Side-chain replacements in a nanobody against ribonuclease VapC

A protein surface that mixes hydrocarbon with charged groups poses a chemical problem for any binder. Covering the nonpolar atoms releases ordered water, but covering their polar neighbors removes hydrogen bonds that must then be made good. The site considered here, a largely helical surface of the bacterial ribonuclease VapC, presented such a mixture to a nanobody and its three binding loops, CDR1, CDR2 and CDR3.

The target sequence was: MILDTSGLLAAIDSDQRSHAAARRAIEADGGPFILSPFVLAELDYLLATRVGRGAQLALLDEVGRGAYRLERFTATDVARATEVLRRYEDLDLGLTDASNVVLSRRHGVSDILTLDERHFRVLSAAENRPFRLLPADL

The starting nanobody was: EVQLVESGGGLVQAGGSLRLSCAASGFTFENSAMGWYRQAPGKQRVVVASITLIGGRQYPDSVKGRFTISRDNAKNTVYLQMNSLKPEDTAVYYCAKFPSTIEHPDHWGQGTQVTVSS

Backbone model:
Amino acid sequence: MILDTSGLLAAIDSDQRSHAAARRAIEADGGPFILSPFVLAELDYLLATRVGRGAQLALLDEVGRGAYRLERFTATDVARATEVLRRYEDLDLGLTDASNVVLSRRHGVSDILTLDERHFRVLSAAENRPFRLLPADL
Amino acid sequence: EVQLVESGGGLVQAGGSLRLSCAASGFTFENSAMGWYRQAPGKQRVVVASITLIGGRQYPDSVKGRFTISRDNAKNTVYLQMNSLKPEDTAVYYCAKFPSTIEHPDHWGQGTQVTVSS
Repeated sequence: MILDTSGLLAAIDSDQRSHAAARRAIEADGGPFILSPFVLAELDYLLATRVGRGAQLALLDEVGRGAYRLERFTATDVARATEVLRRYEDLDLGLTDASNVVLSRRHGVSDILTLDERHFRVLSAAENRPFRLLPADL
Repeated sequence: EVQLVESGGGLVQAGGSLRLSCAASGFTFENSAMGWYRQAPGKQRVVVASITLIGGRQYPDSVKGRFTISRDNAKNTVYLQMNSLKPEDTAVYYCAKFPSTIEHPDHWGQGTQVTVSS
């Protein structure tokens, strides 16, 4: 399962409307939980500013413990992400969204935890297949 | 003060089921990863289940498919559902809280005995 920023925030923040559904999607999945470093950076900011320092540090501690598959993202991977950005320029994608496409292709995984249907309904996952958007597609 | 109190242990026949509970207090439960460990006589304490703060679950192969960890953040409680129990599952079972920077738990409960008869 690929972890996108909005989906992971929903799973952590109990005030999120999709909190219970995001939790159920994670609990039904056996892993690995694939984490882009750019998603981690975005979530660090969002947790610190919207949820609290306790939640921010708790996530970072779990990442440091190896509970998630924190992926390396090399210059070659940035070039691959740039091709995604160019191919889908009409979607106004960011590097973070493109990084999830790159990681989907690397691991052959089409399941993504996200609330961003606008982007991920259009983007192609591994092997030119559609993403399965969790929790929406459960 | 961190407190972890296990319950639900007992004697059960092979093939049976038990549900362990762990009541937690003295910390922000929703911000902690939690786990279940067991210790058989003369052996080291080993992990049998862990759960992340977002509900991601991990198990060693010896119990995968038979054991299920869950958490209820509203009740500050961690559960271990144990199915298809085997005599080799006989141990003292401990609820555990993970620290921020160490891969090993920093707090343990008193343990609950599980005995599986053949």

Residues were numbered sequentially along each chain, without an antibody numbering scheme. Every structure and every effect on binding was computed, and none was measured. Each variant was built from and compared with the best design so far, called the working design.

The first variant carried N31D in CDR1. The starting nanobody could not be placed on VapC with confidence, so neither N31 nor any of its other residues had assignable contacts. The calculation disfavored the replacement. The variant also lacked a reliable pose, which left the cost of the added negative charge unexplained.

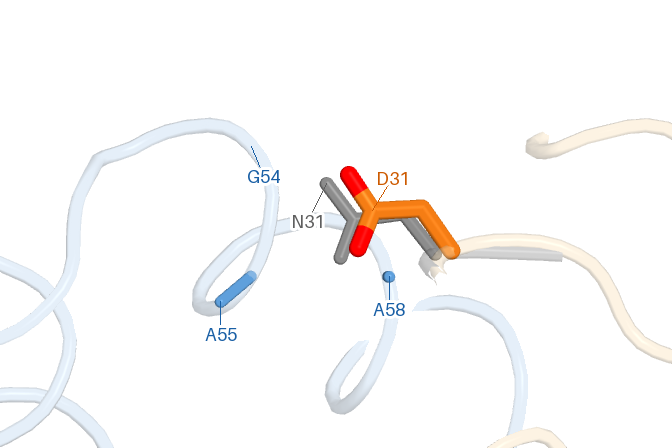
N31D is shown with target G54, A55 and A58, with the old side chain in gray, the new one in orange and target residues in blue. These views use one predicted model apiece and draw its polar contacts as dashes; the text counts only contacts that most of the models share.

In CDR2, I54W exchanged an isoleucine of unknown contacts for the largest aromatic side chain. This variant was disfavored, and its placement remained uncertain. The indole may have been too bulky, although no dependable contacts supported that inference.

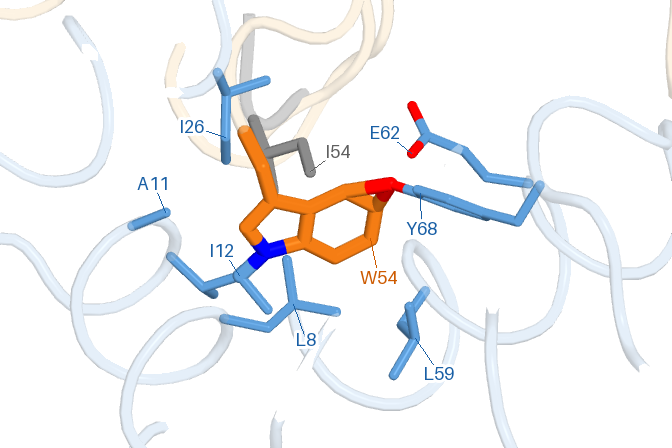
I54W is shown among target L8, A11, I12, I26, L59, E62 and Y68.

G55R+R57T put an arginine in place of a CDR2 glycine and shortened a nearby arginine to threonine. Neither original residue had known partners. The pair was disfavored by the calculation, and with the complex still ill defined, the two effects could not be separated.

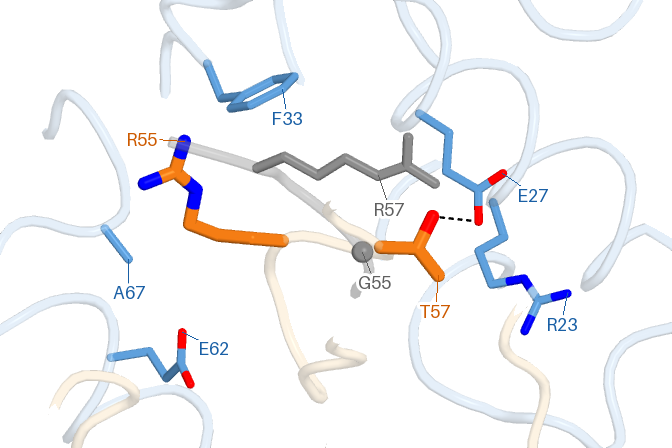
G55R+R57T is shown with target R23, E27, F33, E62 and A67.

I54Y returned to the unplaced CDR2 isoleucine with a smaller, more polar ring than that of tryptophan. The calculation disfavored it and again gave no trustworthy pose. Together, the two results at this position suggested a preference for a compact aliphatic side chain.

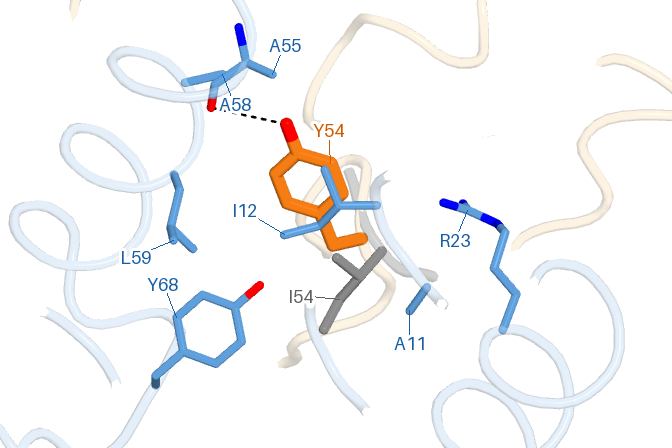
I54Y is shown with nearby target residues, including A11, I12, R23 and Y68.

In CDR3, I102P replaced another isoleucine of undetermined contacts with proline, which restricts backbone rotation. The calculation was essentially indifferent. No clear binding mode emerged, and the starting sequence remained the working design.

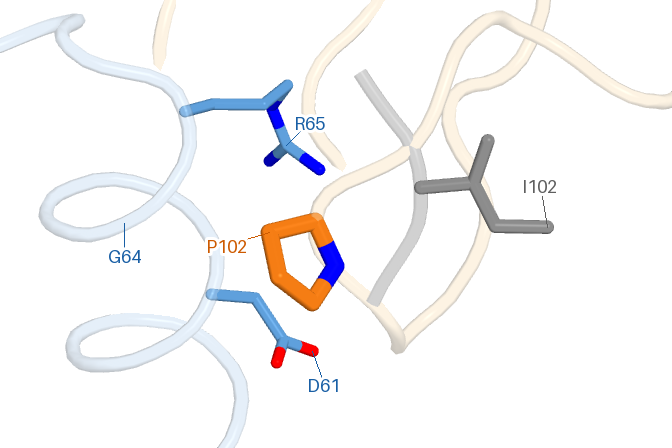
I102P is shown near target D61, G64 and R65, with the old binder laid onto the new pose.

L53H introduced a polar ring in place of a CDR2 leucine whose partners were likewise unknown. Histidine was disfavored. The pose stayed unresolved, so a need for nonpolar character here was only a conjecture.

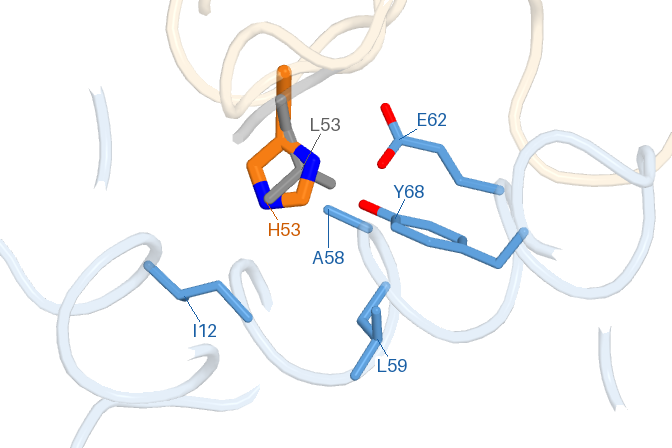
L53H is shown with target I12, A58, L59, E62 and Y68.

L53M replaced the same leucine with a longer, more flexible nonpolar side chain. This variant was favored by the calculation and became the working design. The nanobody now had a credible pose, in which M53 lay against target I12, A58 and E62 while its backbone formed hydrogen bonds with target R23 and E62. Methionine probably fitted the nonpolar patch in a way that let the main chain satisfy the charged groups at its rim.

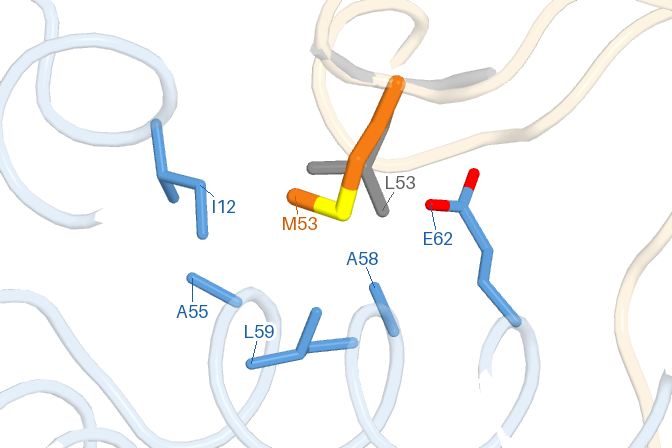
L53M is shown with target I12, A55, A58, L59 and E62.

M53W then enlarged the side chain that rested on target I12, A58 and E62. The calculation strongly disfavored it, and the nanobody could no longer be placed reliably. As with histidine, a rigid, flat ring seemed poorly suited to this patch, and tryptophan was probably also too large.

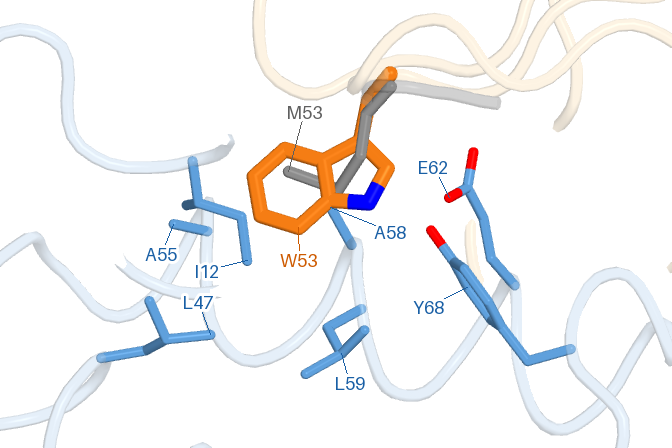
M53W is shown with surrounding target residues, including I12, L47, L59 and E62.

P99G removed a CDR3 proline that only grazed target D61 and R65. Glycine was strongly favored and was carried forward. Its backbone formed a hydrogen bond with target R65, against which binder I102 now also packed. In CDR2, M53 reached target L59, although I54 lost contact with target L8. A freer backbone plausibly allowed CDR3 to settle around the arginine, with adjustments across the interface.

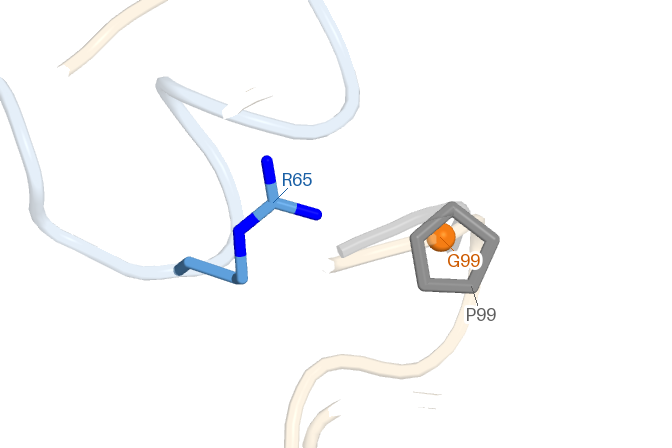
P99G is shown beside target R65.

G99P+I102P placed prolines at two binder positions that engaged target R65, the first by a backbone hydrogen bond and the second by packing. The calculation disfavored the combination. Both interactions survived, so the contacts did not explain the result. Because I102P alone had been neutral, albeit in a poorly placed design, stiffness at binder position 99 was the likelier cause.

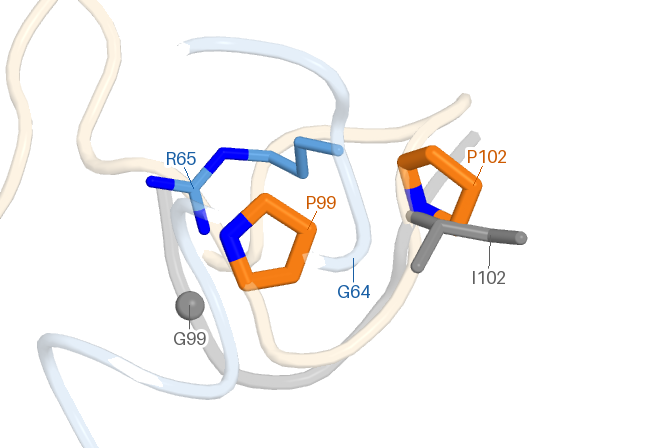
G99P+I102P is shown with target G64 and R65.

F98D substituted a carboxylate for the CDR3 phenyl ring that leaned on target R65. It was disfavored. Despite its complementary charge, the short aspartate made only marginal contact with the arginine. Arginine offers a hydrocarbon stem and a flat face as well as a charge, and covering that surface apparently mattered more here.

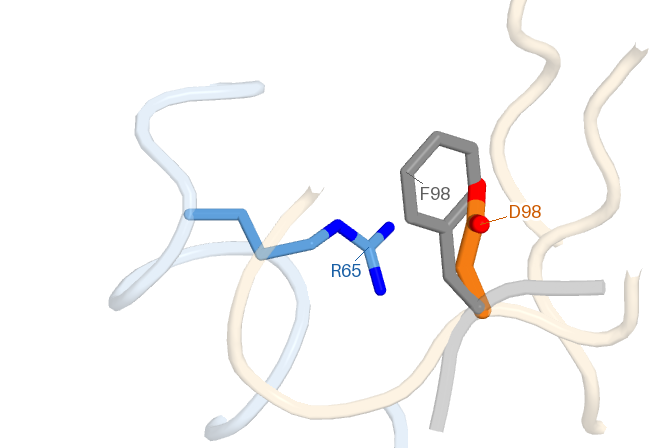
F98D is shown beside target R65.

N31Y altered the CDR1 asparagine, which in the working design touched target A55. The calculation favored tyrosine, and it was retained. Y31 covered target G54 as well as A55. Such small residues leave a helix surface open to a broad ring, which may explain why tyrosine helped where the short, charged aspartate had not.

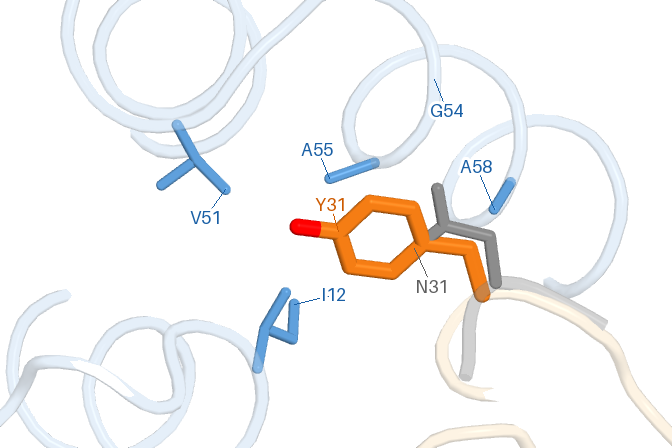
N31Y is shown with target I12, V51, G54, A55 and A58.

G55Y added a ring to the CDR2 glycine that lay in glancing contact with target R23, I26 and E27. This variant was strongly disfavored by the calculation. The tyrosine packed against target R23 and E27 and hydrogen-bonded to the former. Binder I54 regained target L8, and framework R71 of the binder no longer lay near the like charge of target R23. However, the backbone of binder I54 lost its hydrogen bond to that arginine. The apparent gains probably could not repay the disturbance of a loop that relied on glycine's small size or flexibility.

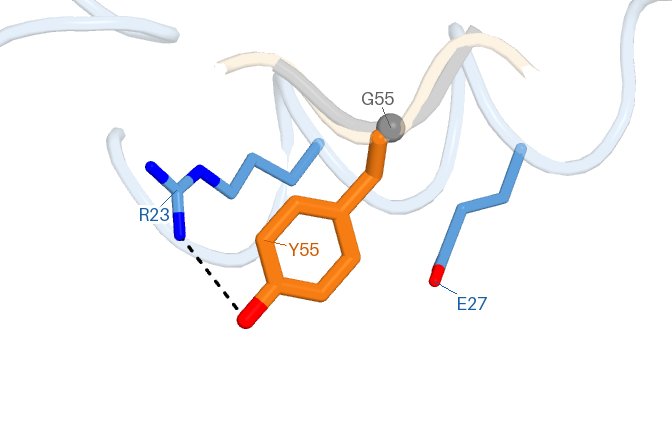
G55Y is shown with target R23 and E27.

G56A+F98I changed a CDR2 glycine that brushed target I26 and F33, together with the CDR3 phenylalanine on target R65. Favored by the calculation, this variant became the working design. Binder A56 packed against target F33, and I98 preserved the contact with target R65, showing that it did not require a ring. Binder T52 gained packing and a hydrogen bond with target Y68, while binder Q58 bonded to the backbone of target A67. The new contacts suggested a better seated CDR2, but neither replacement could be credited alone.

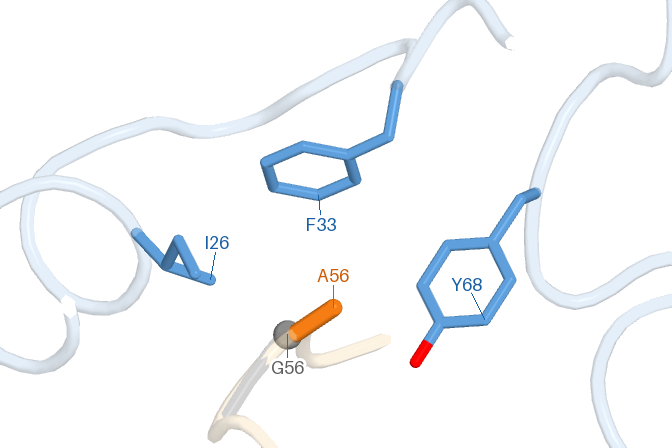
G56A is shown with target I26, F33 and Y68.

M53I+A56V introduced branched side chains at the binder methionine touching target I12, A58, L59 and E62 and at the alanine touching target F33. The calculation showed no clear preference, and the working design was kept. I53 preserved the backbone hydrogen bonds and most of the packing but no longer reached target L59. V56 added contact with target Y68, whereas binder Q58 lost its bond to target A67. Gains and losses may have roughly canceled.

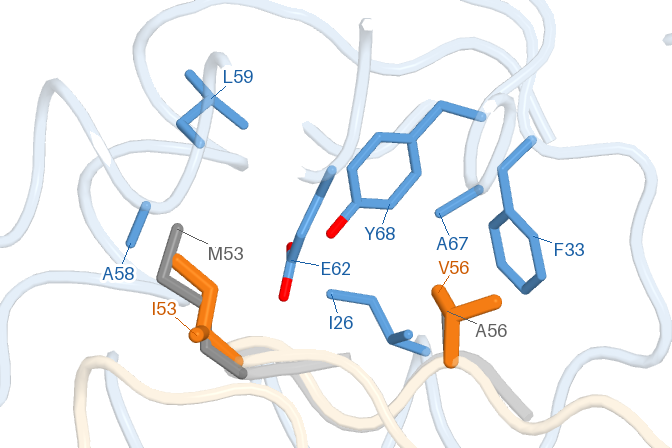
M53I+A56V is shown with nearby target residues, including F33, L59, E62, A67 and Y68.

Q58Y+T101D replaced the CDR2 glutamine bonded to the backbone of target A67 and a CDR3 threonine that scarcely met target R65. The calculation favored the pair, and both were kept. Y58 maintained the hydrogen bond and also packed against target A67, while D101 remained at the fringe of target R65. The ring's added packing was a plausible cause, but a longer-range attraction between aspartate and arginine could also have contributed.

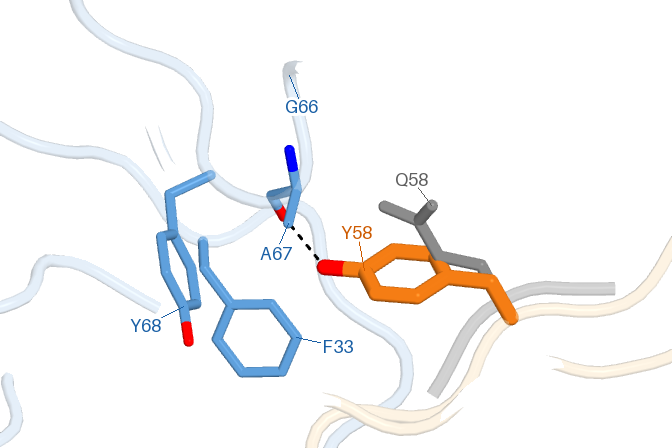
Q58Y is shown with target F33, G66, A67 and Y68.

The best design of the series thus carried N31Y+L53M+G56A+Q58Y+F98I+P99G+T101D. The calculation strongly favored it over the start, and its interface was predicted with confidence.

Its sequence was: EVQLVESGGGLVQAGGSLRLSCAASGFTFEYSAMGWYRQAPGKQRVVVASITMIGARYYPDSVKGRFTISRDNAKNTVYLQMNSLKPEDTAVYYCAKIGSDIEHPDHWGQGTQVTVSS

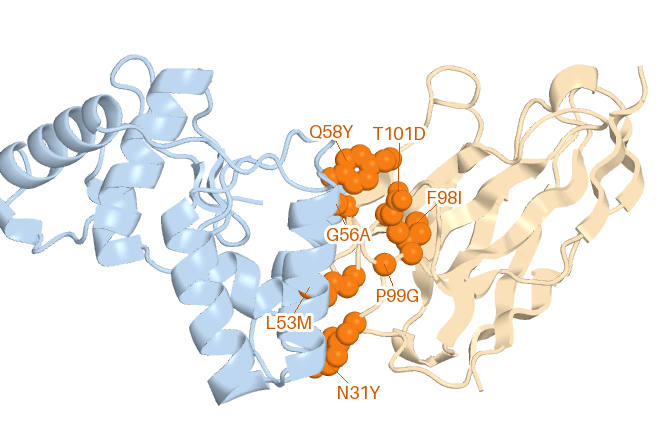
The whole final complex is shown with the target in pale blue, the binder in pale orange and the side chains that differ from the start as orange spheres.

Overall, the predictions favored an interface centered on CDR2, with medium-sized nonpolar side chains at binder positions 53 and 54. M53 covered target I12, A58, L59 and E62 and was preferred to leucine, while isoleucine was tolerated there alongside A56V. Binder I54 covered target A11, I12, I26 and Y68. Backbone hydrogen bonds from this segment engaged target R23 and E62, and binder T52 and R57 bonded to target Y68 and the backbone of target E27, respectively. The favored loop continued with glycine at 55, a small nonpolar residue at 56 against target F33, and a tyrosine at 58 that both packed on and bonded to target A67.

On either side, the predictions favored a broad ring at binder position 31, lying over target V51, G54 and A55, and a CDR3 that met target R65 with a nonpolar side chain at 98 and glycine at 99. They argued against aromatic rings at binder positions 53 and 54, bulk at 55, proline at 99, and aspartate at 31 or 98.